The binder, a nanobody, covered a partly helical surface of an MbcA/ParS/Xre antitoxin family protein from Alteromonas. There, aromatic and aliphatic side chains lay beside acidic ones, with the target's C-terminal tail nearby.

Target sequence: MRENHNIITSDGLAIELREFFENDEQLMNEWINTPLPILEGQKPAELFGNVEGREKLMHVLGLMKNGDTA

Starting nanobody: QVQLQESGGGLVQAGGSLRLSCAASGTISGINAMGWYRQAPGKEREFVAAILAGVITRYADSVKGRFTISRDNAKNTVYLQMNSLKPEDTAVYYCAVSYRLRLTSSTIDYWGQGTQVTVSS

Here is the predicted structure of the unmutated complex.
């Protein structure tokens, strides 16, 4: 029996972002529209459209939770 | 515990520039806001500038266009470039950090010892 709990959906990512940003939608929106060095200048908003992009963003978010820079 | 070491303060003539540095050490994992406050004699400590979430900058209206905050993530060091200094900028400048994504008086977890900036007219 296969479980699909490892797939990062747009809704799942949005929940994680809101938790990290403490529901500060203004700050969150600024961040997702900021080109990040760790994304080689891409904006987080550009990565929501597919699983690979969302996996990359979850990795970045994990680094930020541990005090690493985005 | 986090230790914050400011440097770069001093005496400068109006119109001049200074660059402040603040190096953070200790339990720095999870610091999500870093920045600067200042306190002039007889006044309350006031916000100057912050970096939030590593990349988002915020400035007090009184310093916008003159001050630039930046960060060297590899060294856990934040900088404040202060240009076009005015006598009104004279204050003790304090580095501050927070584990929260906000740099307010209620969210700041650690303060530096402060560095004096004096701008002569």
């Amino acid at each position: 029996m296969r479980e699909n709990h490892n797939i990062i959906t747009s809704d799942g990512l949005a929940i994680e972002l809101r938790e990290f940003f403490e529901n500060d939608e203004q700050l969150m929106n600024e961040w997702i529209n900021t080109p990040l060095p760790i994304l080689e200048g891409q904006k987080p908003a550009e990565l929501f459209g597919n699983v690979e992009g969302r996996e990359k963003l979850m990795h970045v978010l994990g680094l930020m939770k541990n005090g690493d820079t985005a | 515990q986090v230790q914050l070491q400011e440097s770069g303060g001093g005496l400068v003539q109006a119109g001049g520039s200074l660059r402040l540095s603040c190096a953070a050490s200790g339990t720095i994992s999870g610091i999500n806001a870093m920045g600067w406050y200042r306190q002039a004699p007889g006044k309350e400590r006031e916000f100057v500038a912050a970096i939030l979430a590593g990349v988002i900058t915020r400035y007090a209206d009184s310093v916008k266009g003159r001050f630039t905050i930046s960060r060297d993530n590899a060294k856990n060091t934040v900088y404040l470039q202060m240009n076009s200094l005015k006598p009104e900028d004279t204050a003790v400048y304090y580095c501050a950090v927070s584990y929260r994504l906000r740099l307010t008086s209620s969210t700041i977890d650690y303060w530096g010892q402060g560095t004096q900036v004096t701008v002569s007219s």

Every effect on binding described here came from calculation rather than experiment, as did every structure. Residues are numbered sequentially along each chain, not by an antibody scheme. Each design was made from the best one so far, called the parent.

## Design 1

Val55Ile and Ile56Leu altered the binder's CDR2. Val55 had rested on target Thr34 and Leu36, and Ile56 on target Leu27, Glu30, Trp31 and Thr34. Predicted binding was essentially unchanged, and the starting nanobody remained the parent. Ile55 kept the same partners, Leu56 lost Thr34, and binder Gly30 gained a backbone hydrogen bond with target Asn66. The patch seemed to accept similar aliphatic shapes.

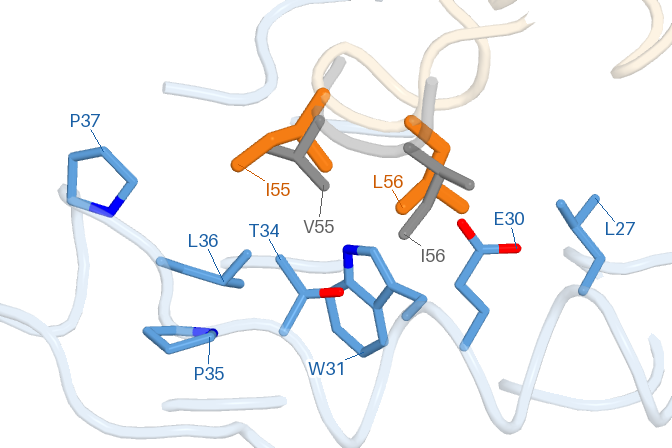
Val55Ile and Ile56Leu beside target Leu27, Glu30, Trp31, Thr34 and Leu36, with old side chains gray, new ones orange and target residues blue. Throughout, dashed lines are the polar contacts of just the one model drawn; a bond that most other predictions lack is treated as absent in the text.

## Design 2

In CDR1, Ile31Val replaced a residue with no stable contact, and Asn32Lys one that grazed target Phe20 and Met64. The pair was predicted to improve binding and was carried forward. Lys32 lay against Phe20, hydrogen-bonded to its backbone and formed a salt bridge with target Glu22. Val31 brushed target Gly67, and binder Ala53 settled on target Phe21. Lysine's long hydrocarbon stem and charged tip plausibly suited this aromatic and acidic site, though neither swap was tested alone.

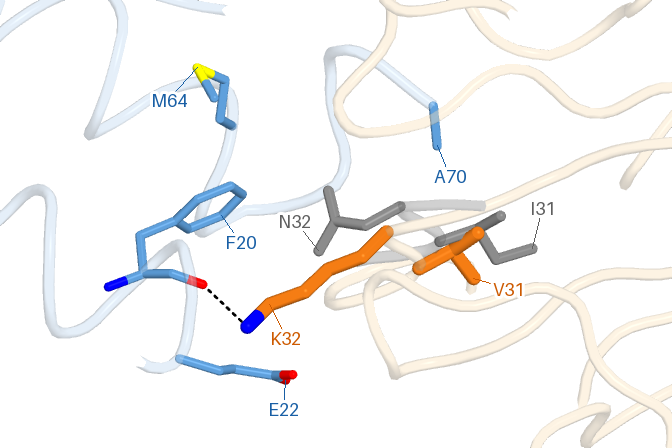
Ile31Val and Asn32Lys with target Phe20, Glu22, Met64 and Ala70.

## Design 3

Gly30Lys and Leu52Lys changed two light contacts, Gly30 with target Lys65, Asn66 and Gly67, and Leu52 with target Leu27. Together they were predicted to impair binding, so the parent stood. Lys30 found no lasting partner, while Lys52 leaned on Leu27. Positive charge may have been unwelcome near target Lys65 or the nonpolar Leu27.

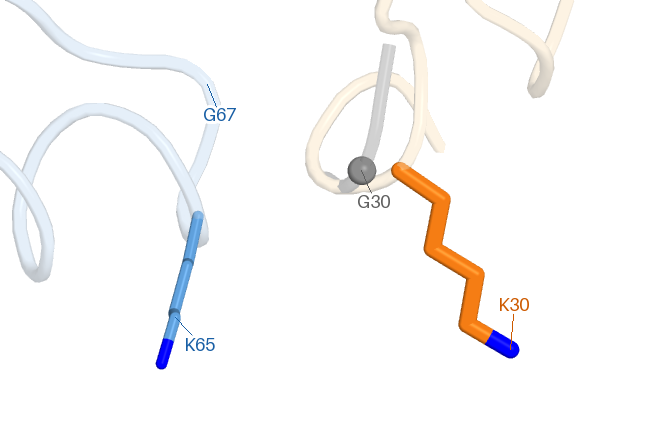
Gly30Lys near target Lys65 and Gly67.

## Design 4

Ile56Trp enlarged a side chain seated on target Leu27, Glu30 and Trp31. Modelled binding was impaired, and the swap was dropped. Trp56 also reached target Phe21, but the nanobody shifted. Binder Lys32 lost its hold on target Phe20, Ala53 moved from Phe21 to target Met64, and Arg102 met Leu27. The indole was probably too bulky for the original pose.

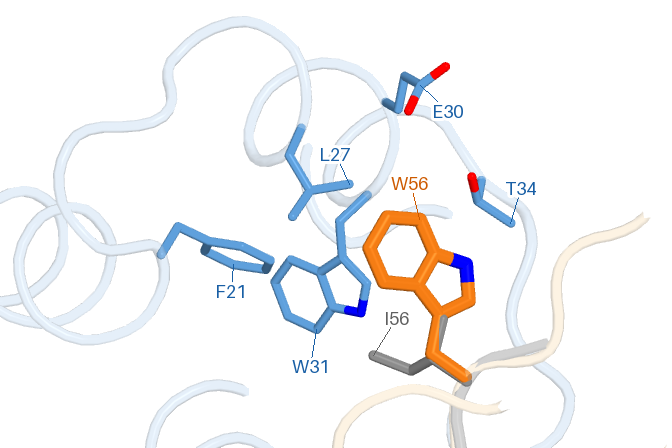
Ile56Trp among target Phe21, Leu27, Glu30 and Trp31, with the old binder overlaid on the new pose.

## Design 5

CDR3 received Leu101Ser and Arg102His. Leu101 had covered target Phe20, Phe21 and Leu27, whereas Arg102 had no persistent contact in this parent. The swaps left predicted binding about level and were not kept. Ser101 hydrogen-bonded to target Glu22 and His102 to target Asp24. Binder Arg71 and Arg100 picked up target Thr69 and Glu22, respectively, but Lys32 lost its salt bridge. The new polar contacts may simply have offset that loss and the missing hydrophobic cover.

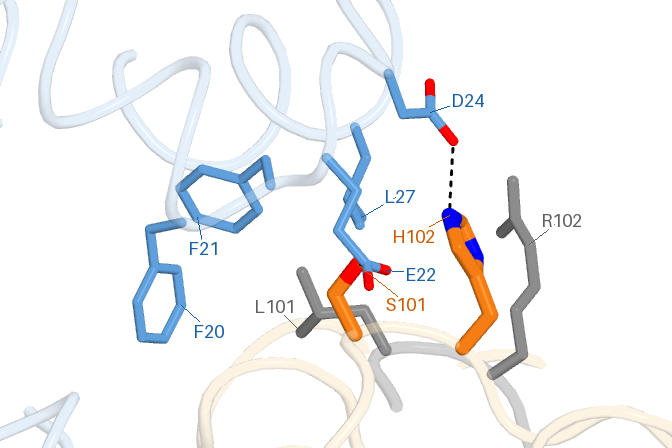
Leu101Ser and Arg102His with target Phe20, Phe21, Glu22, Asp24 and Leu27.

## Design 6

Binder Ser29, which only skimmed target Asn66, was changed by Ser29Arg. This was predicted to improve binding, and the design became the parent. Arg29 hydrogen-bonded to Asn66, and the backbone of binder Leu101 gained a hydrogen bond to target Glu22. Arginine's reach and hydrogen-bond donors likely helped it engage this polar edge.

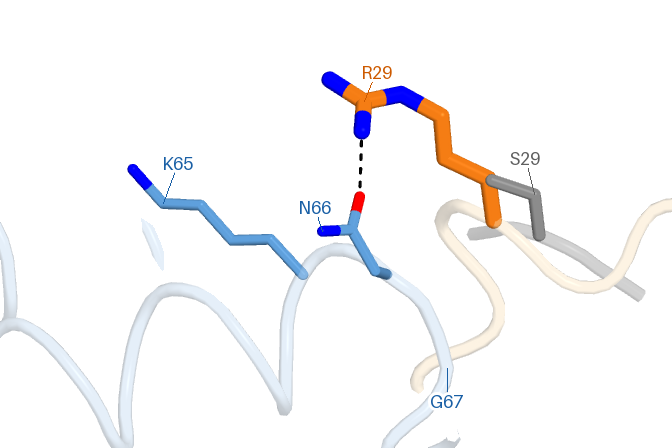
Ser29Arg beside target Lys65, Asn66 and Gly67.

## Design 7

Ile56Met came with Tyr99Phe. Ile56 had sat against target Leu27, Glu30 and Trp31, and Tyr99 had just reached target Glu22. No appreciable change in binding was predicted, so the parent stayed. Both new residues kept those contacts, although binder Leu52 and Ala53 lost their packing and Leu101 its backbone hydrogen bond. Flexible methionine apparently stood in for isoleucine, and the tyrosine hydroxyl looked dispensable.

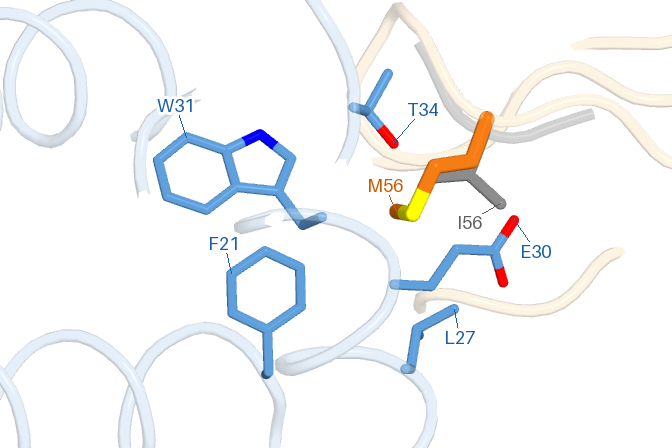
Ile56Met with target Phe21, Leu27, Glu30, Trp31 and Thr34.

## Design 8

Arg29Gly replaced the side chain hydrogen-bonded to target Asn66, and Tyr99Leu the ring at the fringe of target Glu22. The combination was predicted to impair binding and was set aside. Gly29 scarcely met Asn66, Leu99 had no regular partner, and binder Ala53 left target Phe21. Loss of the arginine contact, a looser CDR1 or removal of the ring could each have contributed.

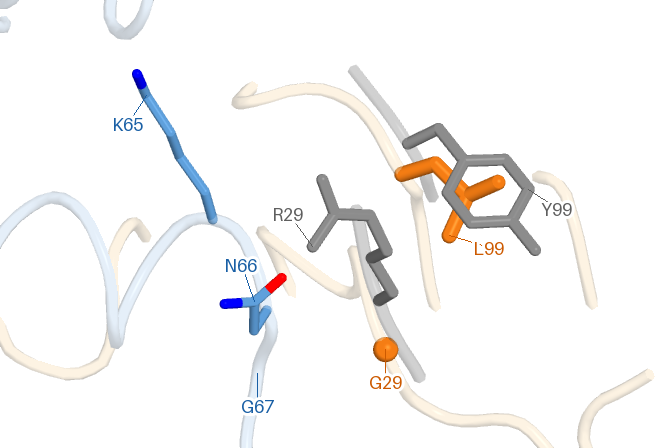
Arg29Gly and Tyr99Leu, with target Lys65, Asn66 and Gly67.

## Design 9

Arg58Tyr exchanged the CDR2 residue that formed a salt bridge with target Glu30. Computed binding was severely impaired, and arginine was retained. Tyr58 only grazed target Leu27 and Glu30. Binder Leu101 lost its hydrogen bond to target Glu22, while Asn73 gained one to the backbone of target Thr69. As a lone swap, this pointed to the charge pair as an anchor that a neutral ring could not replace.

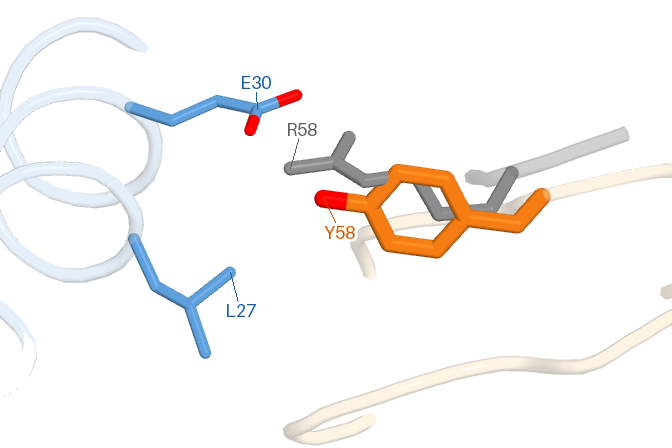
Arg58Tyr next to target Leu27 and Glu30.

## Design 10

Ala53Thr and Leu101Trp added bulk around target Phe21, which both old residues touched. Leu101 also contacted target Phe20, Leu27 and, through its backbone, Glu22. Predicted binding hardly moved, and neither swap was adopted. Thr53 extended to target Trp31 and Met64, and Trp101 spread over the leucine's site and hydrogen-bonded to the Phe20 backbone. Binder Lys32 lost its Phe20 contacts, however, and Gly30 its backbone bond to target Lys65, so gains and losses may have cancelled.

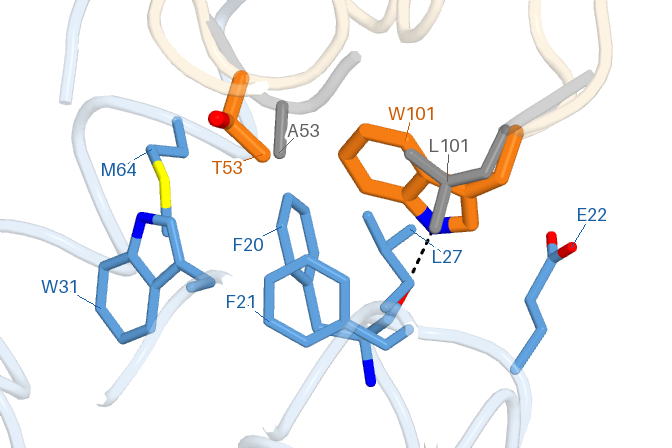
Ala53Thr and Leu101Trp with target Phe20, Phe21, Glu22, Leu27, Trp31 and Met64.

## Design 11

Gly54Phe and Leu101Phe placed rings in CDR2 and CDR3. Gly54 had made no consistent contact, while Leu101 lay on target Phe20, Phe21 and Leu27, its backbone bonded to target Glu22. The pair was predicted to improve binding greatly and entered the parent.

Phe54 covered target Met64, Gly67 and Thr69. Phe101 kept the leucine's contacts and also pressed against Glu22. In the binder's framework, Asn73 gained a hydrogen bond to Thr69 and Arg71 lost one to Gly67, while Ile56 left target Trp31. Burying more surface under flat rings probably drove the gain, but this design could not apportion it between the swaps.

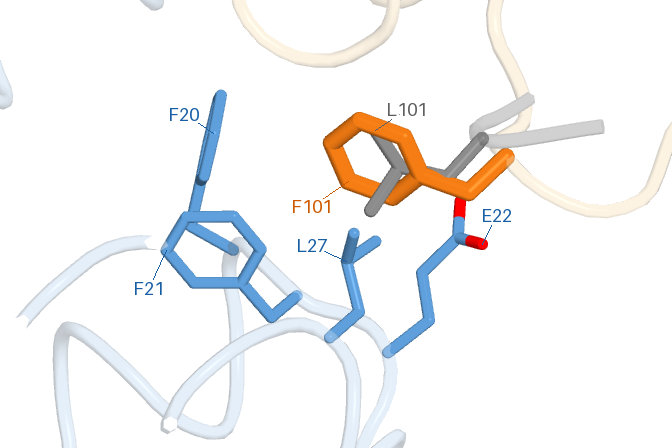
Leu101Phe among target Phe20, Phe21, Glu22 and Leu27.

## Design 12

Val31Leu lengthened a residue in marginal contact with target Met64. It was predicted to impair binding sharply, so valine stayed. Leu31 made no sustained contact, and its CDR1 neighbours loosened: Ile28 left target Gly67, and Gly30 and Lys32 lost hydrogen bonds to the backbones of target Lys65 and Phe20. A beta-branched residue here, like valine or the original isoleucine, may have supported the loop's shape.

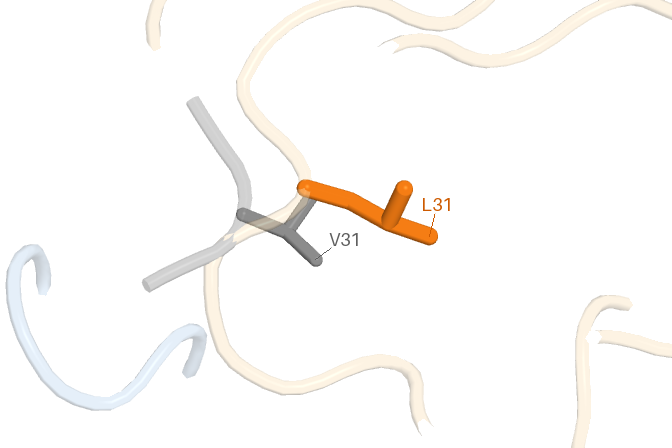
Val31Leu, with no target residue near enough to be drawn.

## Design 13

Phe54Leu put an aliphatic group where the ring had spanned target Met64, Gly67 and Thr69. A large impairment of binding was predicted, and the parent was kept. Leu54 held Met64 and Thr69 but not Gly67, and binder Asn73 came to rest on Thr69. A broad, flat ring likely covered the exposed backbone at the glycine better than a branched chain could.

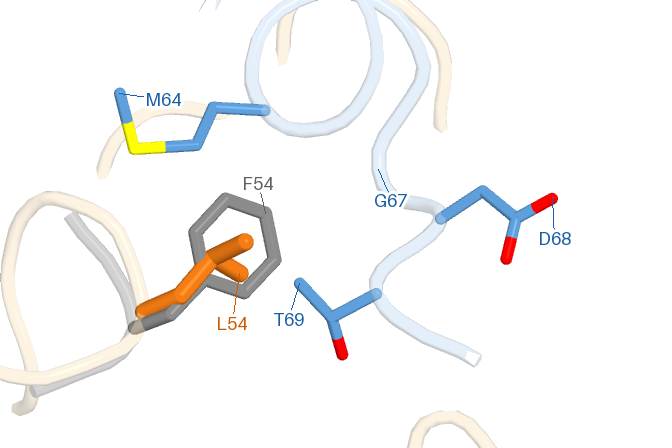
Phe54Leu beside target Met64, Gly67, Asp68 and Thr69.

## Design 14

Ile28His and Arg29Gln changed residues that lay against target Gly67 and Asn66, respectively. They were predicted to impair binding strongly and were discarded. Gln29 still touched Asn66 and hydrogen-bonded to it, but His28 disengaged. Binder Gly30 lost its bond to target Lys65 and Lys32 its hold on target Phe20. This suggested that nonpolar Ile28 helped seat CDR1, although the glutamine could have shared the blame.

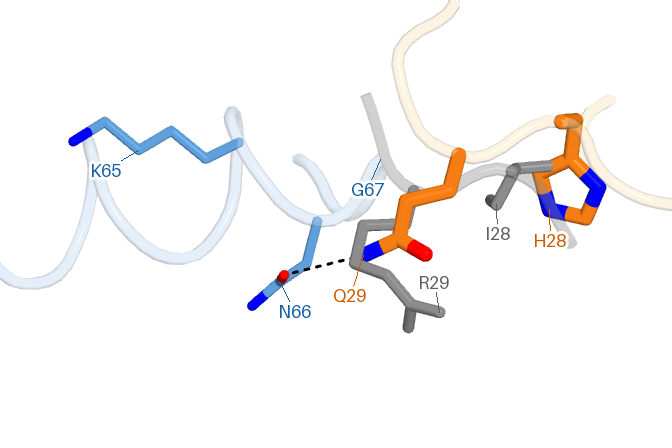
Ile28His and Arg29Gln with target Lys65, Asn66 and Gly67.

## Design 15

Ile28Asn and Leu52Gly replaced aliphatic side chains resting on target Gly67 and Leu27, respectively. Predicted binding was heavily impaired, leaving the parent in place. The variant could not be positioned reliably on the target, so no new contacts were available to explain the result. Removing nonpolar packing from two loops at once was a plausible cause.

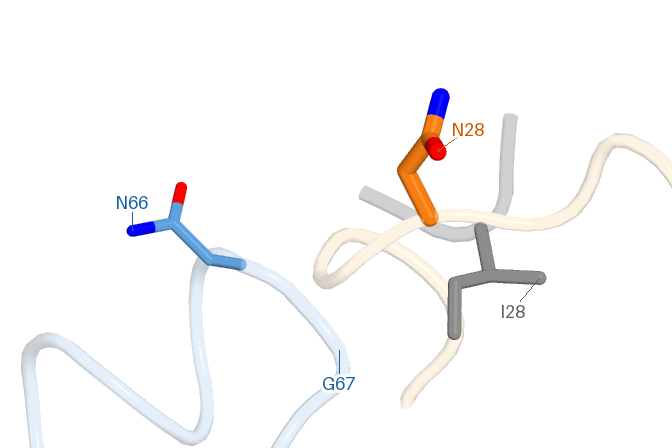
Ile28Asn near target Asn66 and Gly67, with the variant overlaid on the parent's pose.

## Design 16

Tyr99Ser shortened a CDR3 residue that only brushed target Glu22. The swap was predicted to impair binding substantially and was rejected. Ser99 had no stable partner, and in CDR1, Ile28 left target Gly67 while Gly30 and Lys32 lost their hydrogen bonds. Since phenylalanine had been tolerated here and leucine had appeared in a poorer design, the ring may have braced the binder's own loops.

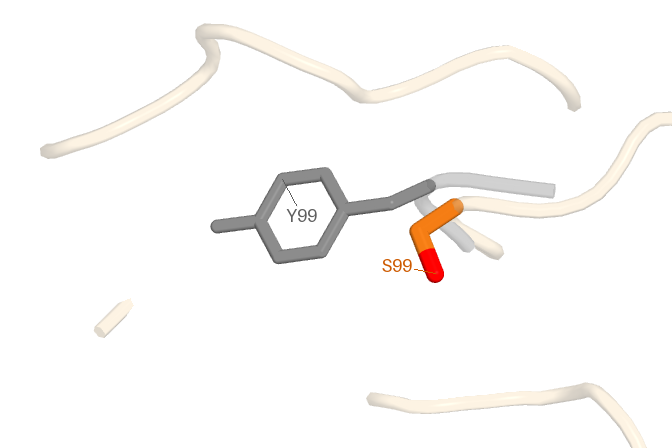
Tyr99Ser, with no target residue close enough to appear.

## The resulting nanobody

Design 11 was the best overall, carrying Ser29Arg, Ile31Val, Asn32Lys, Gly54Phe and Leu101Phe. Together these were predicted to improve binding greatly over the start, and the interface was modelled with confidence.

Final sequence: QVQLQESGGGLVQAGGSLRLSCAASGTIRGVKAMGWYRQAPGKEREFVAAILAFVITRYADSVKGRFTISRDNAKNTVYLQMNSLKPEDTAVYYCAVSYRFRLTSSTIDYWGQGTQVTVSS

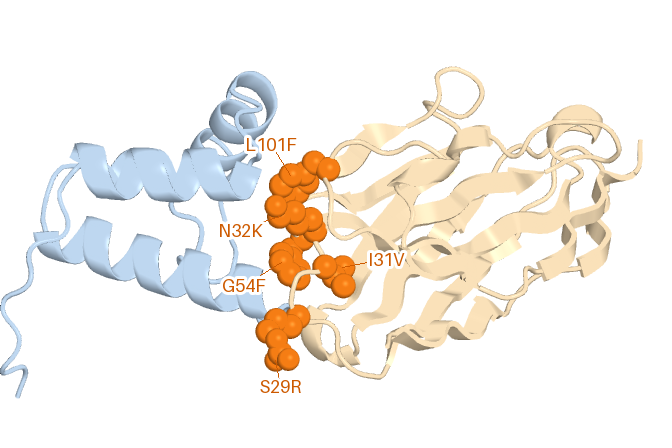
The whole final complex, with the target pale blue, the binder pale orange and side chains that differ from the start as orange spheres.

The predictions favored a binder that paired positive charges with the target's glutamates, Lys32 with Glu22 and Arg58 with Glu30, and covered the neighbouring surface with nonpolar groups. These included an aromatic ring at binder position 54 over target Met64, Gly67 and Thr69, and medium-sized hydrophobic residues at 52, 55 and 56 along the patch from target Leu27 to Leu36. Binder Phe101 suited target Phe20 and Phe21, though that position was more permissive and its own contribution was never isolated.

In CDR1 they favored Ile28 against target Gly67, Arg29 at target Asn66, and Gly30 bonded backbone to backbone with target Lys65. Binder Val31 and a ring at 99 mattered despite touching little of the target. The predictions argued against tryptophan at 56, lysines together at 30 and 52, giving up the Arg58 salt bridge or the Phe54 ring, and swaps that loosened CDR1 without compensating contacts elsewhere.